User: The target is the proteolytic subunit of the ATP-dependent Clp protease from Polynucleobacter: MRVSGQIDEDLDNKFNELLSIFEKKNCRKISLYLNSYGGQLFYGVKIGETVRKKNIETFMTDNCDSACGYIFIGGIKRNIKKYRTMGFHQTSVDDGRCITKKTSVDLIDRKIIEFGNSYVRMMLGDKSSKKWISYEDMTNCNNMLHVSSSELLKDGIVDNVFD

The starting binder is a nanobody: QVQLQESGGGLVQAGGSLRLSCAASGQTDSIRATGWFRQAPGKEREFVALISSFLNSTYYADSVQGRFTISRDNAETTVYLQMNSLKPEDTAVYYCAASRWWFANSADEYDYWGQGTQVTVSS

Folding the sequences together gives this model.
């Protein structure tokens, strides 16, 4: 099962439609291959929660940055191809504007960040989620921090590195 | 452990309104969604509505959209279902349920259940 492109409501609808087809075919194991530069955090969390509920394994063989990472960590087992990186940056608002912690006075923006952090803690546990959040805090939304597969494995963000 | 207690059920004429309450107690910090389900005699339990702690987003079954409103008391862990324009087909036992998931729309995704409250809508 492959998911690519902008993470939004349309992708969420397509994901659930595909998942329904795979479940009708009585597939015992579903693997999710991700290729996305990100999108809306809300749909990243919504899809990622479904991934966890359905015991789906996630694979990074291509790009998986920003909100895509939120889908990825929903995987019951999280696999990254050797030499790939995951990109992190601070959350941007739903209108595409770049915000920073200093520029955001909107309570909605702060609540979105808080719920994103709560999701990360649920999926990764306390230790690994602190690493995730620290990576997001090291950047702004105009610059992306790329973290290697070996560091992600050491952090417990990824379970397996494969060739 | 979480305990859920429904209240506010009863008998009402068609076109009327009722407000159900669901009070949660115990270890409620793990609850991420609270929902309402209903079961009419001889039918399976069906989803009615949920409110998620993720931005307090709400979701409704098509059969109640526009007539029912789910809400939460910010000061307490009480969730309400306001039911307007009630129809005889809304007659059922209504169950409050709580989930560890933010977006739970099926009964098997709910970890805790109340005992139910009867709602009867007469024609």

What is the site like?

Advisor: It is a helical surface where the target's hydrophobic Phe42, Val45, Phe115, Tyr119 and Met122 lie alongside its charged Lys46, Glu49 and Lys53. Numbering is sequential along each chain, not by an antibody scheme. The structures and binding effects, however believable, are computed rather than measured.

User: What do p.Ser53Asn and p.Ser57Ala do together in the binder's CDR2?

Advisor: The mutant ranks about the same, so the start remains the template, meaning the best design so far. Asn53, like the serine, only grazes target Phe115. Ala57 sits more snugly against target Phe42, without evident benefit.

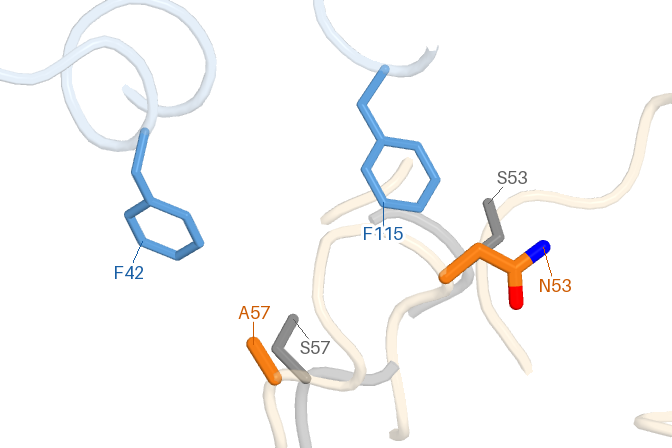
Replacements p.Ser53Asn and p.Ser57Ala near target Phe42 and Phe115, with old side chains gray, new ones orange and target residues blue. The close-ups each come from a single predicted structure, whose polar contacts are dashed; the text goes by what most predictions agree on, which may be fewer bonds.

User: And p.Phe103Leu in CDR3?

Advisor: It ranks worse. Leucine keeps the packing against target Phe42 and Lys46 and the backbone hydrogen bonds to Glu49 and Lys53, while binder Arg100 gains contact with target Met122. The contacts don't explain the drop, though a flat ring may fill this space better.

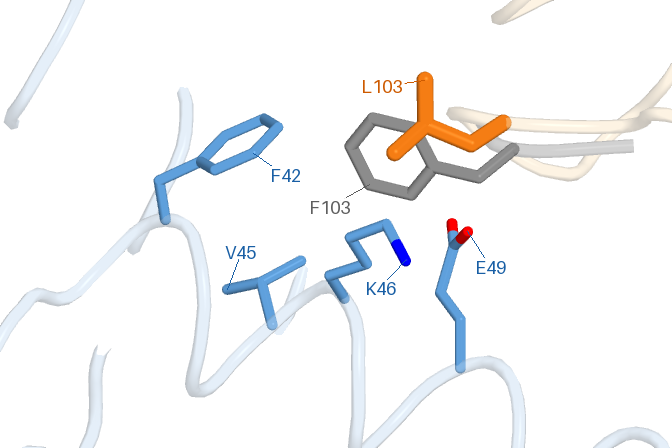
Replacement p.Phe103Leu with target Phe42, Val45, Lys46 and Glu49.

User: What about p.Arg32Trp in CDR1?

Advisor: This mutant ranks worse. Arginine brushes target Met122, whereas tryptophan brushes Ser118, so the bulky ring apparently finds no useful packing.

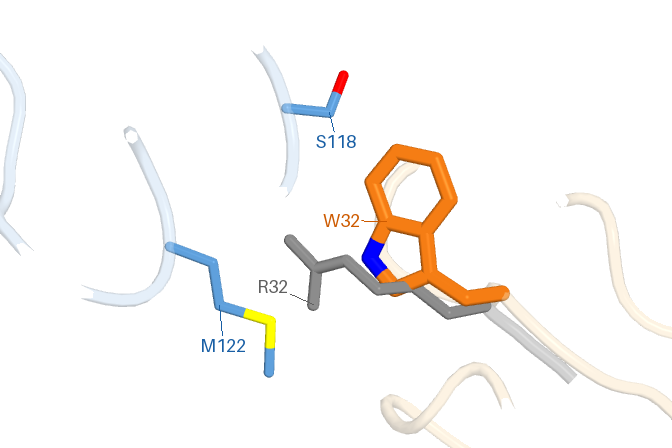
Replacement p.Arg32Trp beside target Ser118 and Met122.

User: How does p.Ser57Thr fare with p.Trp102Phe in CDR3?

Advisor: The pair ranks better and becomes the template. Thr57 rests on target Phe42, which serine hardly reaches. Phe102 keeps its packing and backbone bond with target Glu49 but trades Ser118 and Tyr119 for Val45 and Phe115. Binder Arg32 also gains a hydrogen bond to target Ser118. Closer hydrophobic packing may help, but neither replacement can be credited alone.

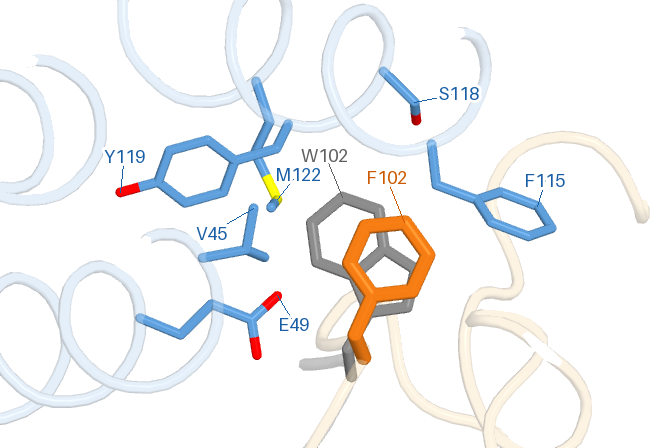
Replacement p.Trp102Phe among target Val45, Glu49, Phe115, Ser118, Tyr119 and Met122.

User: What of p.Phe54Leu in CDR2, plus p.Phe102Tyr?

Advisor: The ranking is about level, and neither is kept. Leu54 covers target Phe42, Val45 and Phe115 as phenylalanine does. Tyr102 retains the old contacts and adds a hydrogen bond to the backbone of target Phe115, with no net gain for the pair.

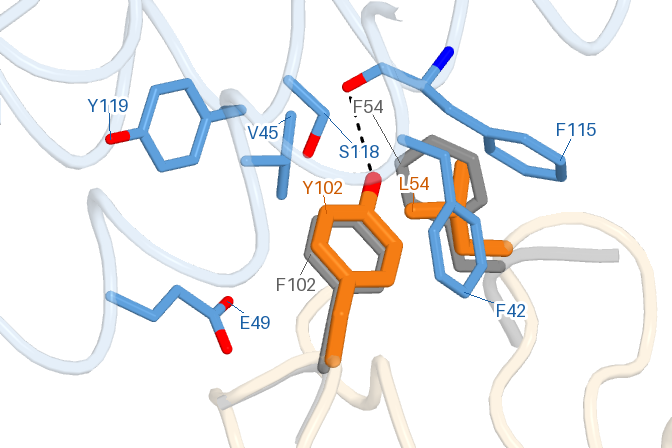
Replacements p.Phe54Leu and p.Phe102Tyr with target Phe42, Val45, Glu49, Phe115, Ser118 and Tyr119.

User: And p.Glu109Asp in CDR3?

Advisor: It ranks much like the template, which stays. The shorter acid preserves the packing and salt bridge with target Lys53, suggesting that either length serves. Binder Phe103 also picks up target Val45.

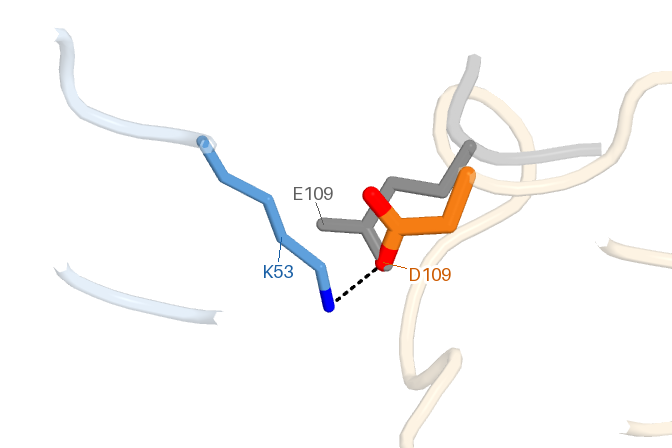
Replacement p.Glu109Asp beside target Lys53.

User: What happens with p.Phe103Asp?

Advisor: It ranks far worse. Phenylalanine lies against target Phe42 and Lys46, but the mutant cannot be placed reliably, so its contacts are unknown. A small acid is probably ill suited to a partly hydrophobic patch near target Glu49.

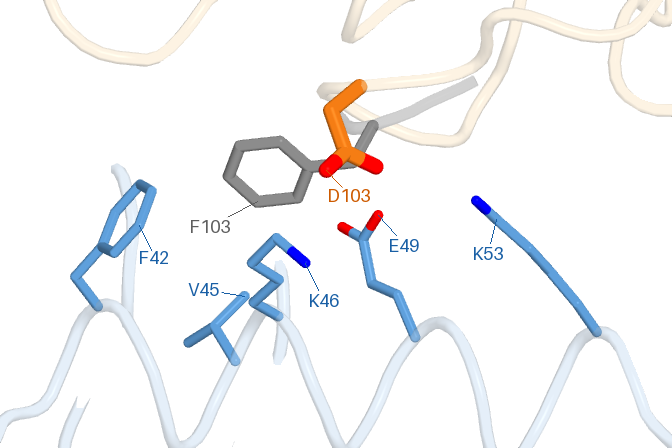
Replacement p.Phe103Asp with target Phe42, Val45, Lys46, Glu49 and Lys53.

User: How about p.Ser53Pro with p.Phe103Tyr?

Advisor: Together they rank worse. Pro53 makes fuller contact with target Phe115 than serine does, and binder Phe54 reaches target Leu41. Tyr103 keeps both backbone bonds and its contact with target Lys46 but loses Phe42. Either that loss or proline's constraint on the loop could be responsible.

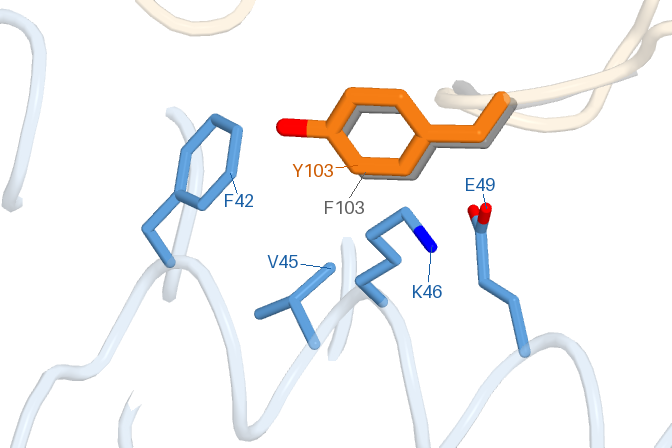
Replacement p.Phe103Tyr near target Phe42, Val45, Lys46 and Glu49.

User: What does p.Trp101Leu do in CDR3?

Advisor: The mutant ranks worse. Tryptophan spans target Glu49, Arg52, Lys53, Met122 and Met123, while leucine misses Arg52 and Met123. The broad ring seems to be worth more than the contacts gained elsewhere, from binder Tyr59 to target Lys46 and binder Phe103 to target Val45.

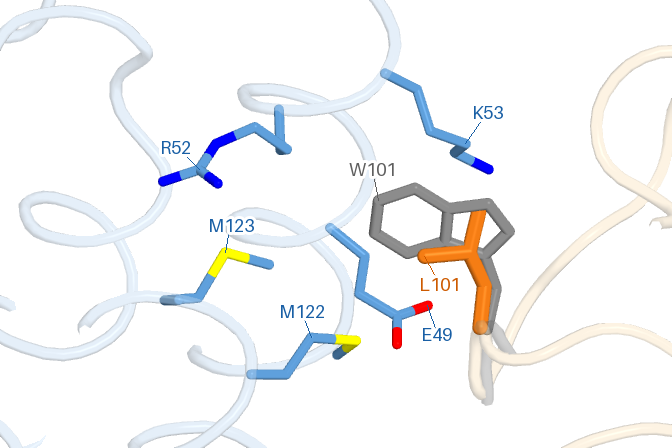
Replacement p.Trp101Leu against target Glu49, Arg52, Lys53, Met122 and Met123.

User: And p.Phe54Leu by itself?

Advisor: Its rank is essentially unchanged, so the template stands. Leucine again meets target Phe42, Val45 and Phe115, and binder Ser53 settles against that same Phe115. This packing apparently needs no aromatic ring.

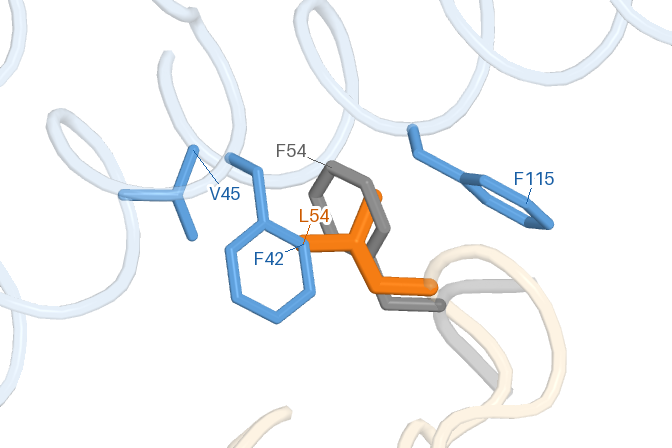
Replacement p.Phe54Leu with target Phe42, Val45 and Phe115.

User: What about p.Phe103Lys?

Advisor: That ranks far worse. No dependable bound arrangement emerges to compare with the ring's packing on target Phe42 and Lys46. Since both charges fare badly, losing the hydrophobic ring is a likely cause.

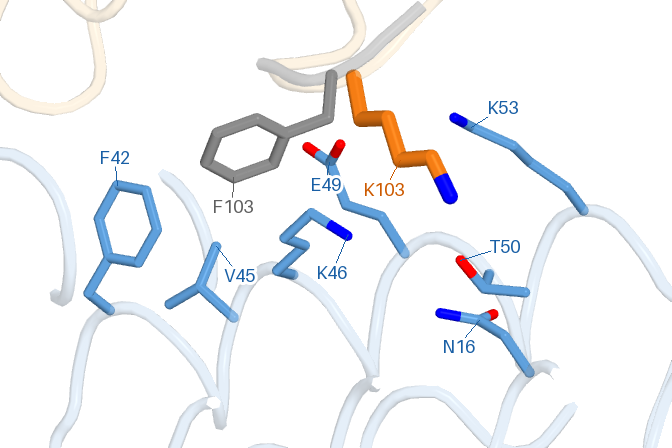
Replacement p.Phe103Lys, overlaid on the template's pose, with target Asn16, Phe42, Val45, Lys46, Glu49, Thr50 and Lys53.

User: How does p.Phe103Leu do on the current template?

Advisor: Here too it ranks worse. The contacts with target Phe42 and Lys46 and both backbone bonds survive, hinting that size or shape matters beyond which neighbours are touched.

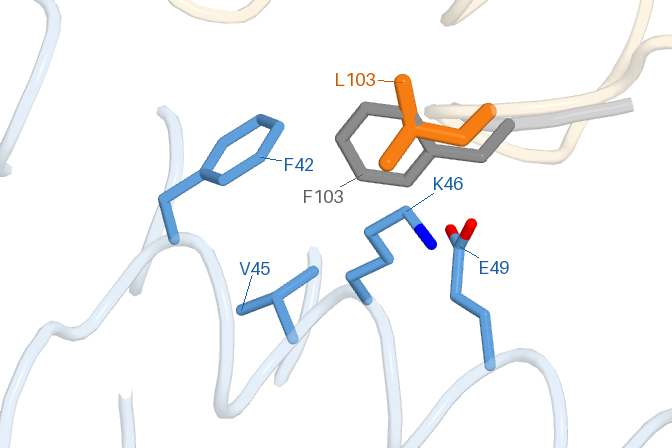
Replacement p.Phe103Leu beside target Phe42, Val45, Lys46 and Glu49.

User: And p.Ser53Arg?

Advisor: It ranks on a par with the template and is not carried forward. Both side chains merely skim target Phe115, so the position looks peripheral. Binder Phe103 adds contact with target Val45.

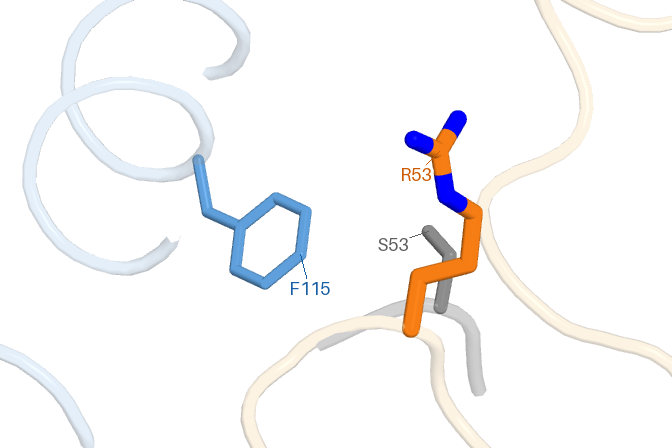
Replacement p.Ser53Arg near target Phe115.

User: What comes of p.Phe103Arg?

Advisor: This one ranks far worse. Arginine still lies along target Lys46, bringing two positive charges close, and loses the Phe42 contact and the backbone bond to Glu49. Binder Phe54 and Thr57 also part from target Val45 and Phe42, respectively. Repulsion probably compounds the loss of the ring.

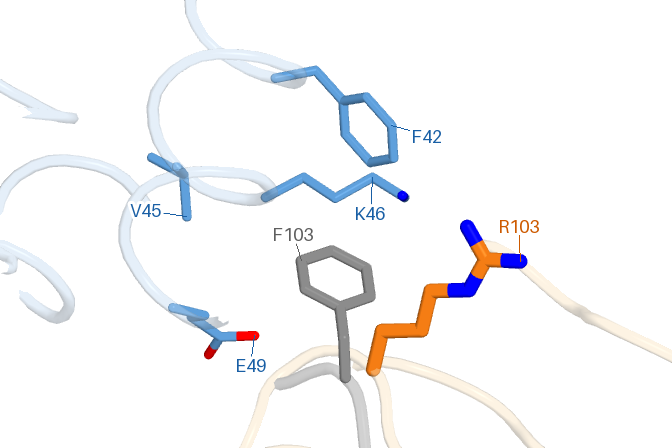
Replacement p.Phe103Arg with target Phe42, Val45, Lys46 and Glu49.

User: How about p.Ser52Arg in the binder's CDR2?

Advisor: The mutant ranks better and is the new template. Neither side chain touches the target steadily, so the effect may be indirect. Binder Leu55, Phe102 and Phe103 gain target Lys111, Ser118 and Val45, respectively, while binder Phe54 loses target Val45 and binder Thr57 loses target Phe42. The loops may be settling differently.

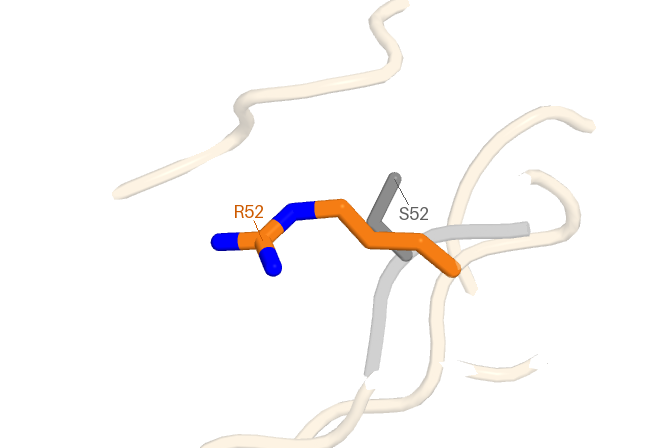
Replacement p.Ser52Arg, with no target residue near enough to draw.

User: What do p.Arg32Lys and p.Phe102Leu do together?

Advisor: They rank far worse. Arg32 hydrogen-bonds to both the backbone and side chain of target Ser118 and leans on Met122, whereas lysine keeps only the side-chain bond. Leu102 retains its backbone bond to target Glu49 and contact with Phe115, but no longer packs against Glu49, Ser118 or Tyr119. Either set of losses could matter.

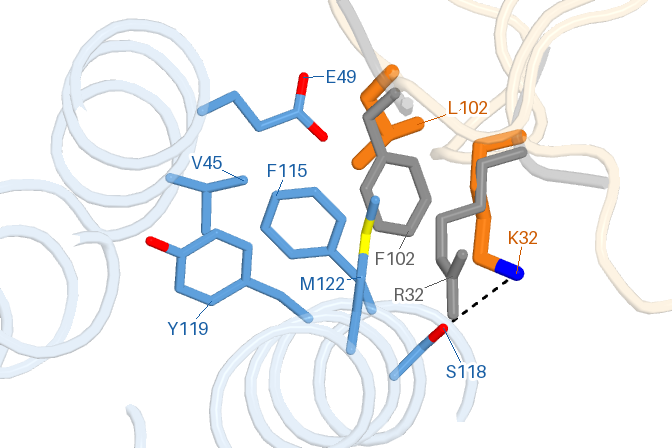
Replacements p.Arg32Lys and p.Phe102Leu among target Val45, Glu49, Phe115, Ser118, Tyr119 and Met122.

User: And p.Phe103Ser?

Advisor: Against the template, it ranks far worse. Serine hydrogen-bonds to target Glu49 and Lys53 but gives up the ring's packing on Phe42, Val45, Lys46 and Phe115. Binder Leu55 and Phe102 shed contacts too. Polar bonds seem unable to make up for the lost hydrophobic surface.

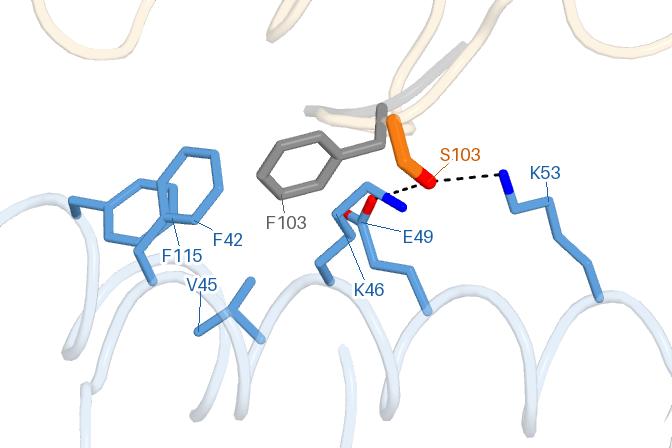
Replacement p.Phe103Ser with target Phe42, Val45, Lys46, Glu49, Lys53 and Phe115.

User: What happens with p.Phe54Tyr?

Advisor: It ranks better and is kept. The ring stays on target Phe115 but moves from Phe42 and Ile112 to Glu114 and Ser118, polar neighbours that may suit its hydroxyl. Binder Leu55 takes up the hydrophobic patch of target Phe42, Ile112 and Phe115, while binder Phe102 stops packing against target Glu49.

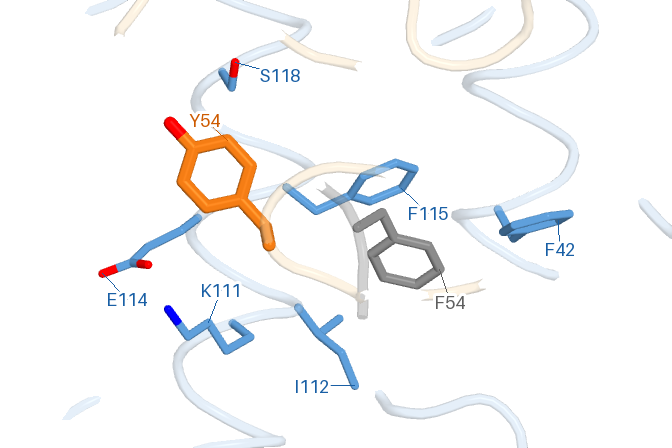
Replacement p.Phe54Tyr among target Phe42, Lys111, Ile112, Glu114, Phe115 and Ser118.

User: Which design is best overall?

Advisor: The one carrying p.Ser52Arg, p.Phe54Tyr, p.Ser57Thr and p.Trp102Phe, which ranks far better than the start and has a confidently predicted interface: QVQLQESGGGLVQAGGSLRLSCAASGQTDSIRATGWFRQAPGKEREFVALIRSYLNTTYYADSVQGRFTISRDNAETTVYLQMNSLKPEDTAVYYCAASRWFFANSADEYDYWGQGTQVTVSS

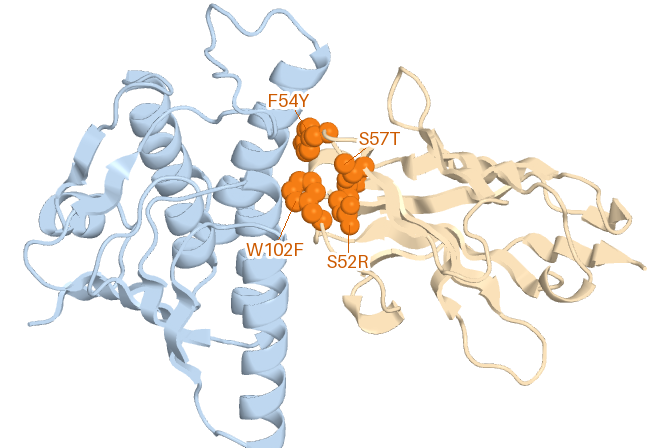
The final complex, with the target pale blue, the binder pale orange and side chains that differ from the start as orange spheres.

User: What does this target want from a binder?

Advisor: The predictions favor an aromatic stretch in CDR3. Binder Trp101 spreads across target Glu49, Arg52, Lys53 and Met122. Binder Phe102 covers target Phe115, Ser118 and Tyr119, and tyrosine appears tolerated in its place. Binder Phe103 covers target Phe42, Val45 and Lys46, while the loop's backbone bonds to Glu49 and Lys53.

Around that core, they favor binder Arg32 hydrogen-bonding to target Ser118, binder Tyr54 and Leu55 sharing target Phe115, and either acid at binder position 109 pairing with target Lys53. Arginine is favored at binder position 52 despite lacking steady contact, while position 53 accepts different polar residues.

They disfavor charged or small polar residues at binder position 103 especially strongly. Also best avoided are leucine at 101 or 103, tryptophan at 32, and the combinations of Lys32 with Leu102 and Pro53 with Tyr103.